# Designing a minibinder against a YwqK family antitoxin

The target is a toxin-antitoxin system YwqK family antitoxin from an unclassified Flavobacterium.

Target sequence: MTPSFKTISLFLGAVFFQSSYGQHLSTASNDSSTDINIQTEVGEVIDGKQNGLWCLYEDHILQRESHYVNGLANGLWIWYYPNGSIETVATYQMGYKKGPQISYFESGKRQSEGNYEGEDRDGIWCDYTATDPSYTQSTYKKGQLHGNYKKYDKNGTLREYGDFKDNKKTGNWTSFDVRGKLVESETFK

Starting binder sequence: MTPEEIAKRKEELQEERAKVLAQIGEVKAAMKESKSDEERKELYEKYKKLRNKRDALNPEYLRLAAL

Folding the sequences together gives this model.
């Protein structure tokens, strides 16, 4: 049996949706002709549950592509900047973030990347700067800094490394100058 | 859940969502009026947090709407 699509329009408050049993989320805006805060979410509903690709539009611009299986987030979720460039790509498994996430600056350069386990960053993460190739590599456990940390400058020179335990520096921390020469070493308890 | 409990929870979710949408509107207006790139970037991060809160409400709302 093939799913069917319906389009329903409501007066005042500008609620529009398309579905073969699809769901549309209302906006808070009135029909004052400003078109601010208009949201439209379009996708398929099977047996009362979201399935397949769902597209969210904000102010008529695609903001998010989401995948569902039987009402549960499953697969790639992609957020977009208003200019259409990718903001974030995340991976969901059966309702939870699990696996890779990559975020970008509006310029298209990478902003961060690593893995999630639920609401928490998990494992190795890289965080980049917008204007040059400097970055940090951090290790997370249950959303807290826990493990090795490295900081690289724009020329790829290691400038700092050490370990964290539960968001606090621990053990020996070492820093280097722009030429890679040891500058300082400090031990934390 | 009883029908009355379902109806009450749906109303609570609609109210909570409306508050978040209003806050999003305020942040978007502030970004439009801002003259500083740094301020707009900070406001965009605030928008992302509010967007995540809005989106976290959707699964429960849709589940209850199907009852």
């Amino acid at each position: 049996m093939t799913p069917s699509f319906k389009t329903i329009s409501l007066f005042l408050g500008a609620v529009f949706f398309q579905s073969s049993y699809g769901q549309h989320l209302s906006t808070a805006s009135n029909d004052s002709s400003t078109d601010i805060n208009i949201q439209t979410e379009v996708g398929e509903v099977i047996d009362g549950k979201q399935n397949g690709l769902w597209c969210l539009y904000e102010d008529h611009i695609l903001q998010r592509e989401s995948h569902y299986v039987n009402g549960l987030a499953n697969g790639l979720w992609i957020w977009y900047y208003p200019n259409g460039s990718i903001e974030t790509v995340a991976t969901y498994q059966m309702g939870y973030k699990k696996g890779p996430q990559i975020s970008y600056f509006e310029s298209g350069k990478r902003q961060s990347e690593g893995n999630y386990e639920g609401e928490d960053r998990d494992g190795i993460w890289c965080d980049y700067t917008a204007t040059d190739p400097s970055y940090t590599q951090s290790t997370y456990k249950k959303g807290q800094l826990h493990g090795n940390y490295k900081k690289y400058d724009k020329n790829g020179t290691l400038r700092e490394y050490g370990d964290f335990k539960d968001n606090k520096k621990t053990g020996n921390w070492t820093s280097f100058d722009v030429r890679g020469k040891l500058v300082e070493s400090e031990t934390f308890k | 859940m009883t029908p009355e409990e379902i109806a009450k929870r749906k109303e609570e979710l609609q109210e909570e969502r409306a508050k978040v949408l209003a806050q999003i509107g305020e942040v978007k207006a502030a970004m439009k009026e801002s003259k500083s790139d740094e301020e707009r970037k900070e406001l965009y991060e605030k928008y992302k947090k509010l967007r995540n809160k809005r989106d976290a409400l959707n699964p429960e709302y849709l589940r209850l709407a199907a009852l």

All structures and outcomes here come from computational predictions of the binding interface, not from measurements.

1. What does N58D, in the binder's second helix, do to the starting design? The result ranks far better and becomes the best design so far. The starting binder has no reliable placement on the target, whereas this one does. Yet D58 makes no consistent target contact, so its contacts do not explain why trading an amide for a carboxylate helps.

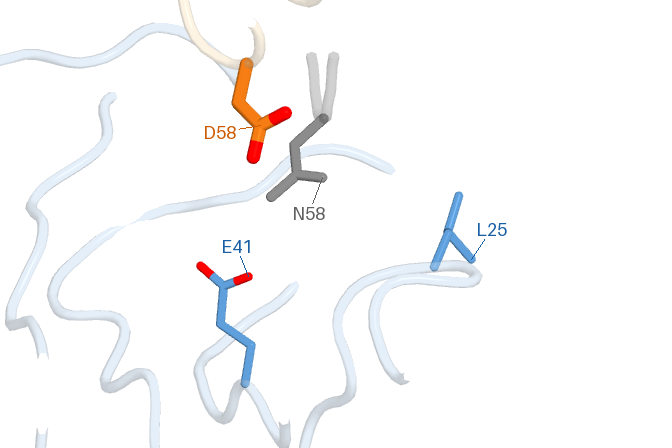
N58D with target residues L25 and E41, showing the old side chain in gray, the new one in orange and the target's residues in blue. Dashes in these pictures mark polar contacts in a single prediction; the text follows the consensus of the predictions, so the two can differ.

2. How does the design fare when Y44R replaces an aromatic ring in helix 2 with a positive charge? It ranks far worse, so Y44 stays. The tyrosine rests against P82 in a target loop, and with arginine the binder cannot be placed with confidence. A flat ring probably suits the proline surface better than a flexible, charged chain.

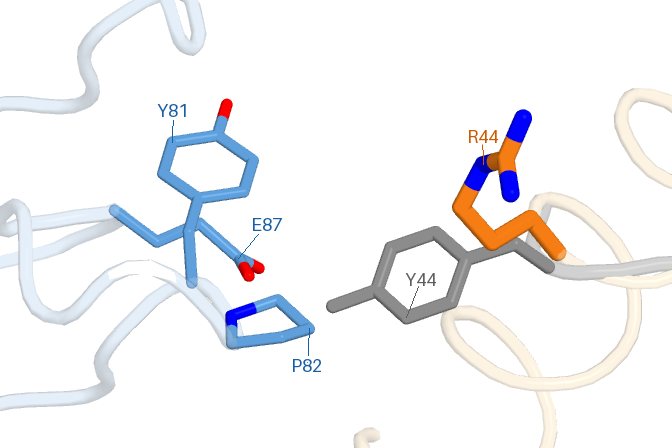
Y44R overlaid on the earlier design's pose, with target Y81, P82 and E87.

3. What follows from pairing L21M in helix 1 with P59L in helix 2? The pair ranks far worse and is dropped. Beforehand, binder L21 only grazes target S29, N37 and Q39, while binder P59 lies against target W77 and Y92. Afterward, no dependable pose emerges, and this design alone cannot separate the two effects.

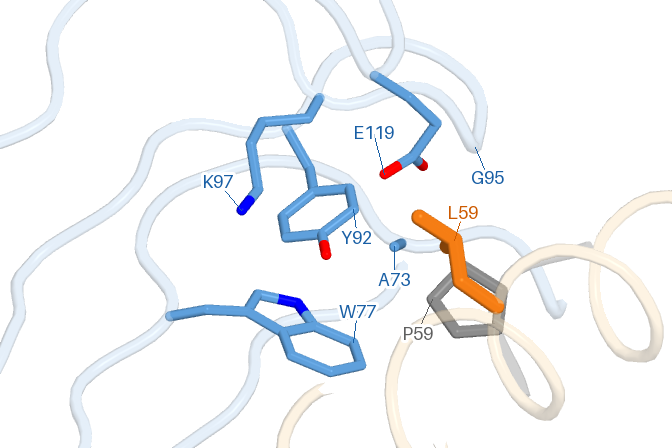
P59L overlaid on the earlier pose, with target residues including W77 and Y92.

4. What about K10L in helix 1 together with E38K in helix 2? This design ranks far worse, and neither edit is kept. Neither original residue touches the target consistently, yet the binder's placement becomes uncertain. The contacts offer no explanation.

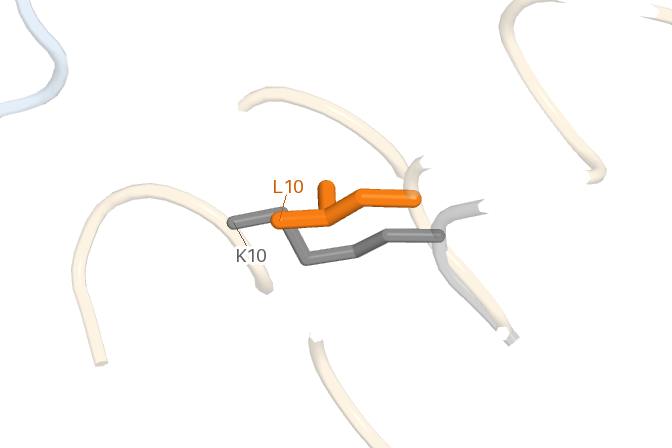
K10L, with no target residue near enough to draw.

5. How does P59L do by itself? It ranks far worse than the best design so far and is set aside. Proline sits against the target's W77 and Y92, and leucine leaves the binder without a reliable pose. In this sequence, the edit is enough to cause that loss without L21M.

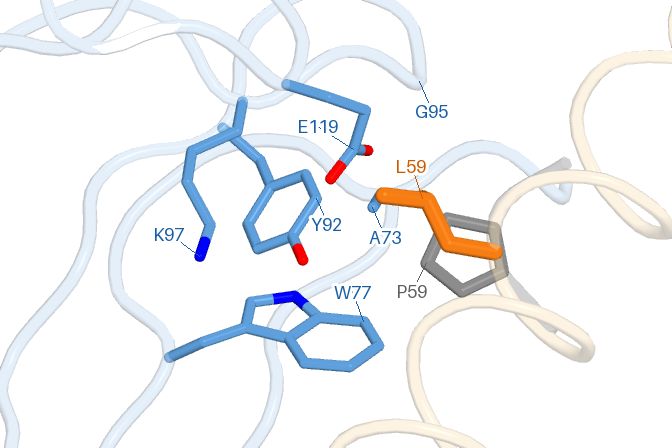
P59L alone, superimposed on the earlier pose near target A73, W77, Y92 and G95.

6. What happens when P59L comes with L62N, about a turn farther along helix 2? The design ranks better, and both edits join N58D in the best design so far. Binder L59 packs against target W77 and Y92, as proline does. Where binder L62 leans on target Y68, N62 only brushes target Q50, Y68, G71 and L72. The pose shifts: binder A66 settles onto target L72, and binder D55 stops packing against target R64 and W79. The smaller asparagine may allow a placement that accommodates L59, though the effect of L62N alone is unknown.

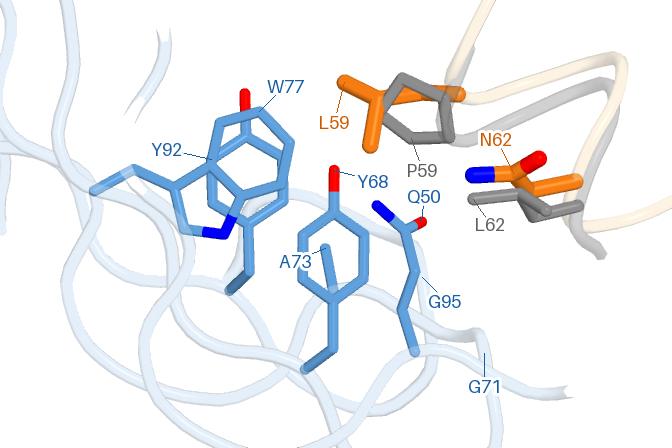
P59L and L62N, with target residues including Y68, W77 and Y92.

7. Where does Y47E, in helix 2, leave the ranking? The design ranks far worse, and Y47 remains. The tyrosine both lies against target E58 and hydrogen-bonds to it. Glutamate holds no steady contact, and binder R51 also loses its packing on target W79. Repulsion between the new carboxylate and E58 plausibly adds to the cost of removing the ring.

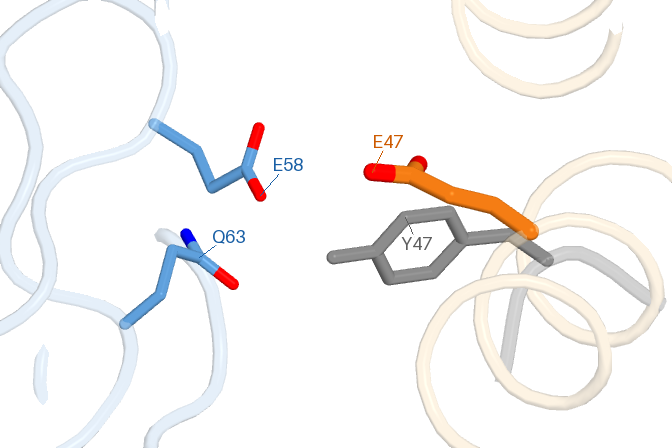
Y47E with target E58 and Q63.

8. What is the effect of K28L, which makes a helix 1 position hydrophobic? It ranks far worse and is discarded. Binder K28 hydrogen-bonds to target N37 and forms salt bridges with target E58 and D59, all of which leucine merely skims. Binder Y44 gains packing and binder K48 a salt bridge, both with target E87, but these apparently cannot replace a positive charge at the acidic patch.

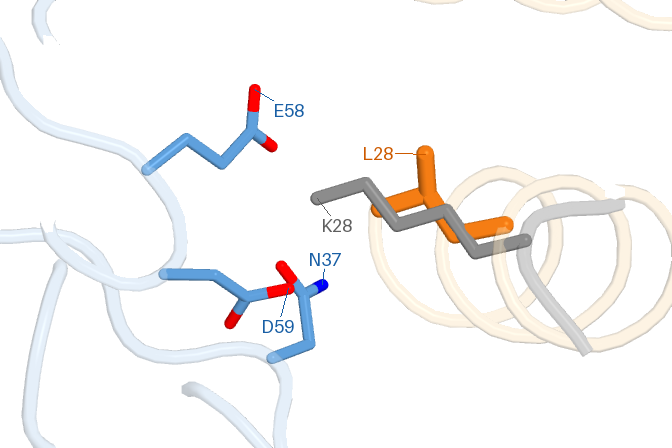
K28L with target N37, E58 and D59.

9. How do R17I in helix 1 and R51E in helix 2 fare together? They rank far worse, so both arginines stay. Binder R17 hydrogen-bonds to target Q39, while binder R51 lies on target W79 and forms a salt bridge with target E87. The edited binder has no trustworthy pose. Reversing the charge beside E87 is a plausible cause, but neither edit is isolated.

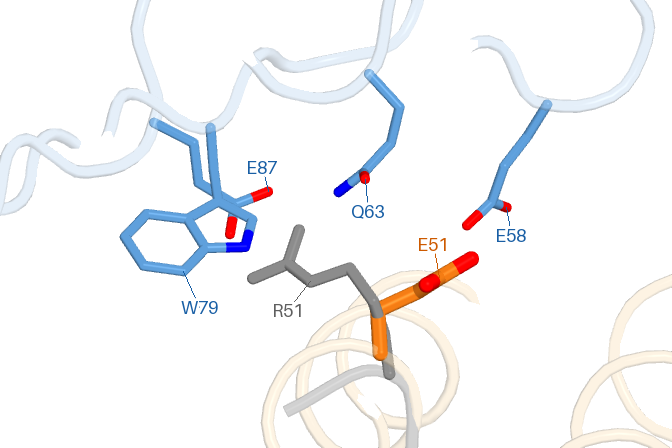
R51E overlaid on the earlier pose, with target E58, Q63, W79 and E87.

10. What if helix 2 takes R51M and R63S? The combination ranks far worse and is not carried forward. Methionine cannot reproduce R51's salt bridge to target E87. Binder R63 packs against target G95 and Y96, hydrogen-bonding to Y96 and the G95 backbone, a reach serine probably lacks. The binder's position becomes uncertain, and either edit or both could be responsible.

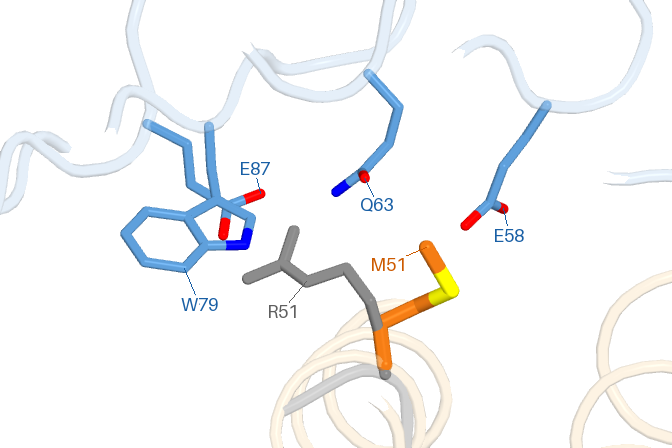
R51M superimposed on the earlier pose, with target E58, Q63, W79 and E87.

11. What does D55P do within helix 2? With proline the design ranks far worse, so D55 is retained. The aspartate forms a salt bridge with target R64 and a hydrogen bond with target W79, while the variant finds no convincing placement. Proline removes the carboxylate and may also kink the helix.

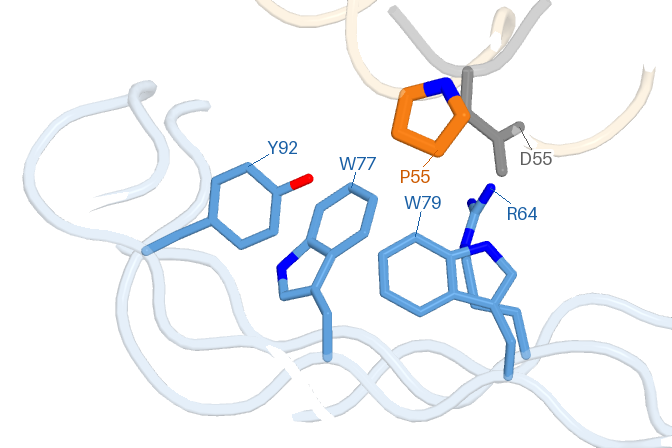
D55P overlaid on the earlier pose, with target R64, W77, W79 and Y92.

12. How does K28M, in helix 1, compare with the best design so far? It ranks worse, and lysine stays. Methionine packs against target D59 but gives up the hydrogen bond to target N37 and the salt bridges to E58 and D59. New salt bridges join binder K32 to target D59 and binder K48 to target E87. Methionine's lysine-like shape and the help from K32 may explain why it costs less than leucine.

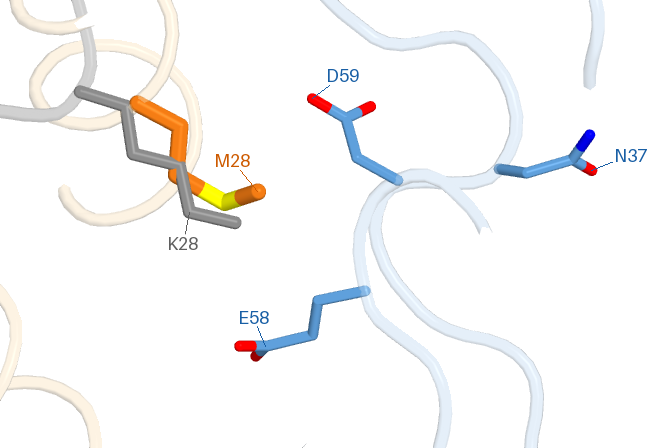
K28M with target N37, E58 and D59.

13. What comes of R51Q, a polar but uncharged replacement in helix 2? The design ranks far worse, so R51 is kept. Glutamine hydrogen-bonds to target Q63 in place of arginine's contacts with target W79 and E87. Binder Y44 also loses its packing on target Y81 and its hydrogen bond to E87. Binder L21 now meets target L25 and binder K48 bridges to E87, without making up the difference. Arginine's length and charge both seem useful here.

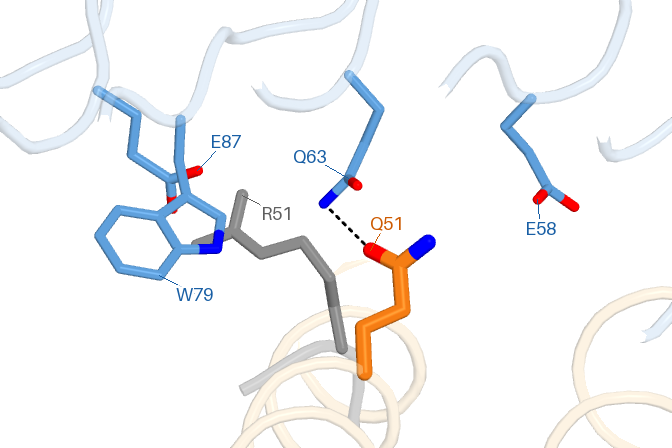
R51Q with target E58, Q63, W79 and E87.

14. How does the binder respond to K28A in helix 1 plus D55E in helix 2? It ranks far worse, with no reliable pose, and both edits are dropped. Alanine cannot make lysine's bonds to target N37, E58 and D59. Glutamate keeps D55's charge, but its extra length may fit target R64 and W79 poorly. Each edit's share is unknown.

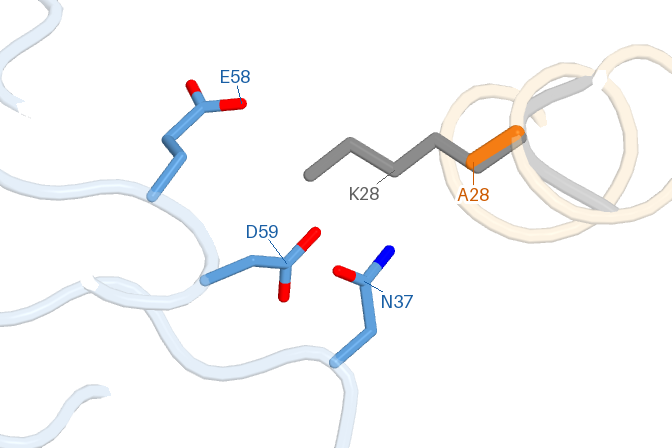
K28A overlaid on the earlier pose, with target N37, E58 and D59.

15. What happens when Y44F removes a hydroxyl from helix 2? The design ranks about the same, and the best design so far keeps Y44. Phenylalanine still rests on target Y81 and P82, although the hydrogen bond to target E87 is gone. Taken with Y44R, this suggests that the ring matters more than the hydroxyl.

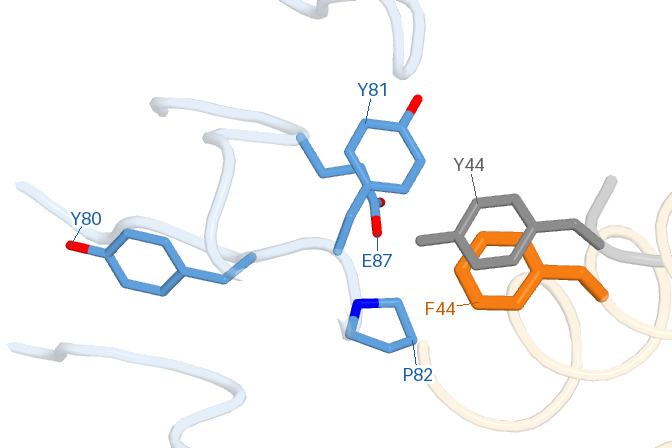
Y44F with target Y80, Y81, P82 and E87.

16. Binder R54, in helix 2, sits near both E58 and R64 of the target, so what does R54L do? It ranks far worse and is not adopted. Arginine packs against target Q39 and forms a salt bridge with E58, whereas leucine only grazes Q39. Binder Y47 gains a hydrogen bond to target Q63. The lost contacts appear to outweigh both that gain and any relief from R64's like charge.

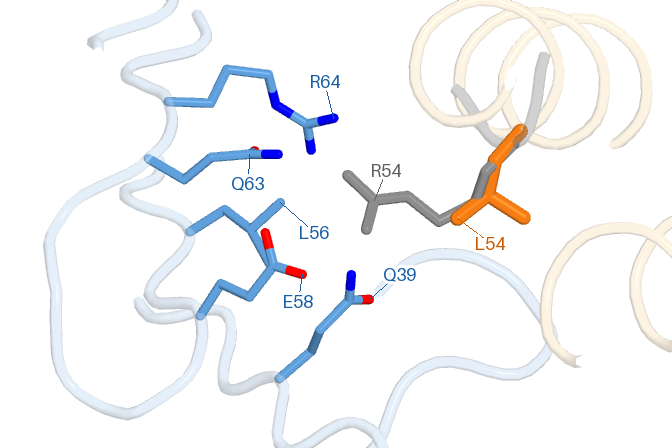
R54L with target Q39, L56, E58, Q63 and R64.

17. What results from R17E, a charge reversal in helix 1? This design ranks worse, so R17 stays. Arginine hydrogen-bonds to target Q39, while glutamate makes no lasting target contact. The shorter side chain probably cannot reach, and its carboxylate cannot donate a hydrogen bond as arginine does.

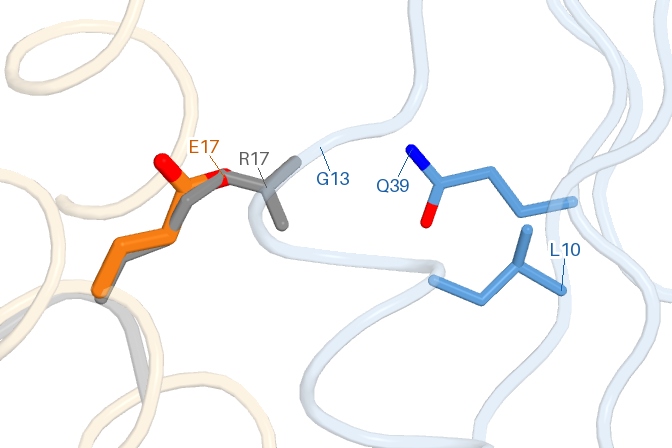
R17E with target L10, G13 and Q39.

The best design overall is design 6, carrying N58D, P59L and L62N. It ranks far better than the start, and its interface is predicted with confidence.

Final binder sequence: MTPEEIAKRKEELQEERAKVLAQIGEVKAAMKESKSDEERKELYEKYKKLRNKRDALDLEYNRLAAL

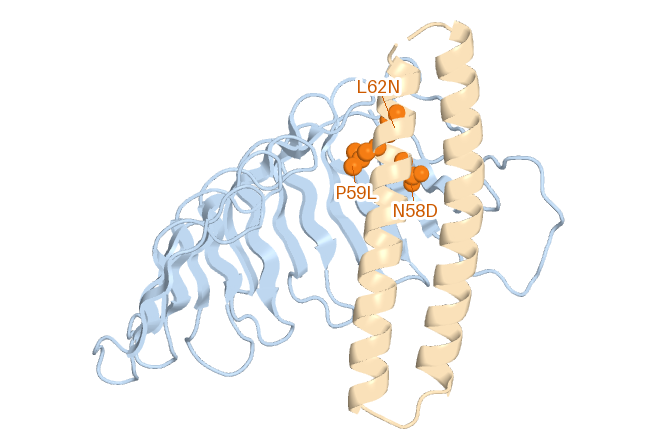
The whole final complex, with the target in pale blue, the binder in pale orange and side chains that differ from the start as orange spheres.

The predictions favor a binder that meets this target mainly through helix 2, with charges complementing the target's. They prefer long, positive side chains at the acidic sites: binder K28 reaching from helix 1 to target E58 and D59, binder R51 at target E87 and against W79, and binder R54 at target E58. Binder D55 supplies the negative partner for target R64, and binder R17 offers a hydrogen bond to target Q39. Binder R63 engages target G95 and Y96, though its contribution is not isolated.

Rings and nonpolar packing complete the modelled interface. Binder position 44 favors an aromatic ring, tyrosine or phenylalanine, against target Y81 and P82, and position 47 favors tyrosine against target E58. Binder K48 lies on target E87, and binder A66 on target L72. Leucine at binder position 59, over target W77 and Y92, is favored only alongside N62 among these designs. Aspartate is favored at binder position 58 despite having no steady partner.

The predictions disfavor neutralizing binder K28, R51 or R54, placing glutamate at positions 17 or 47, replacing the ring at 44 with arginine, and putting proline at 55. They also give no assurance that residues without target contacts are free to change.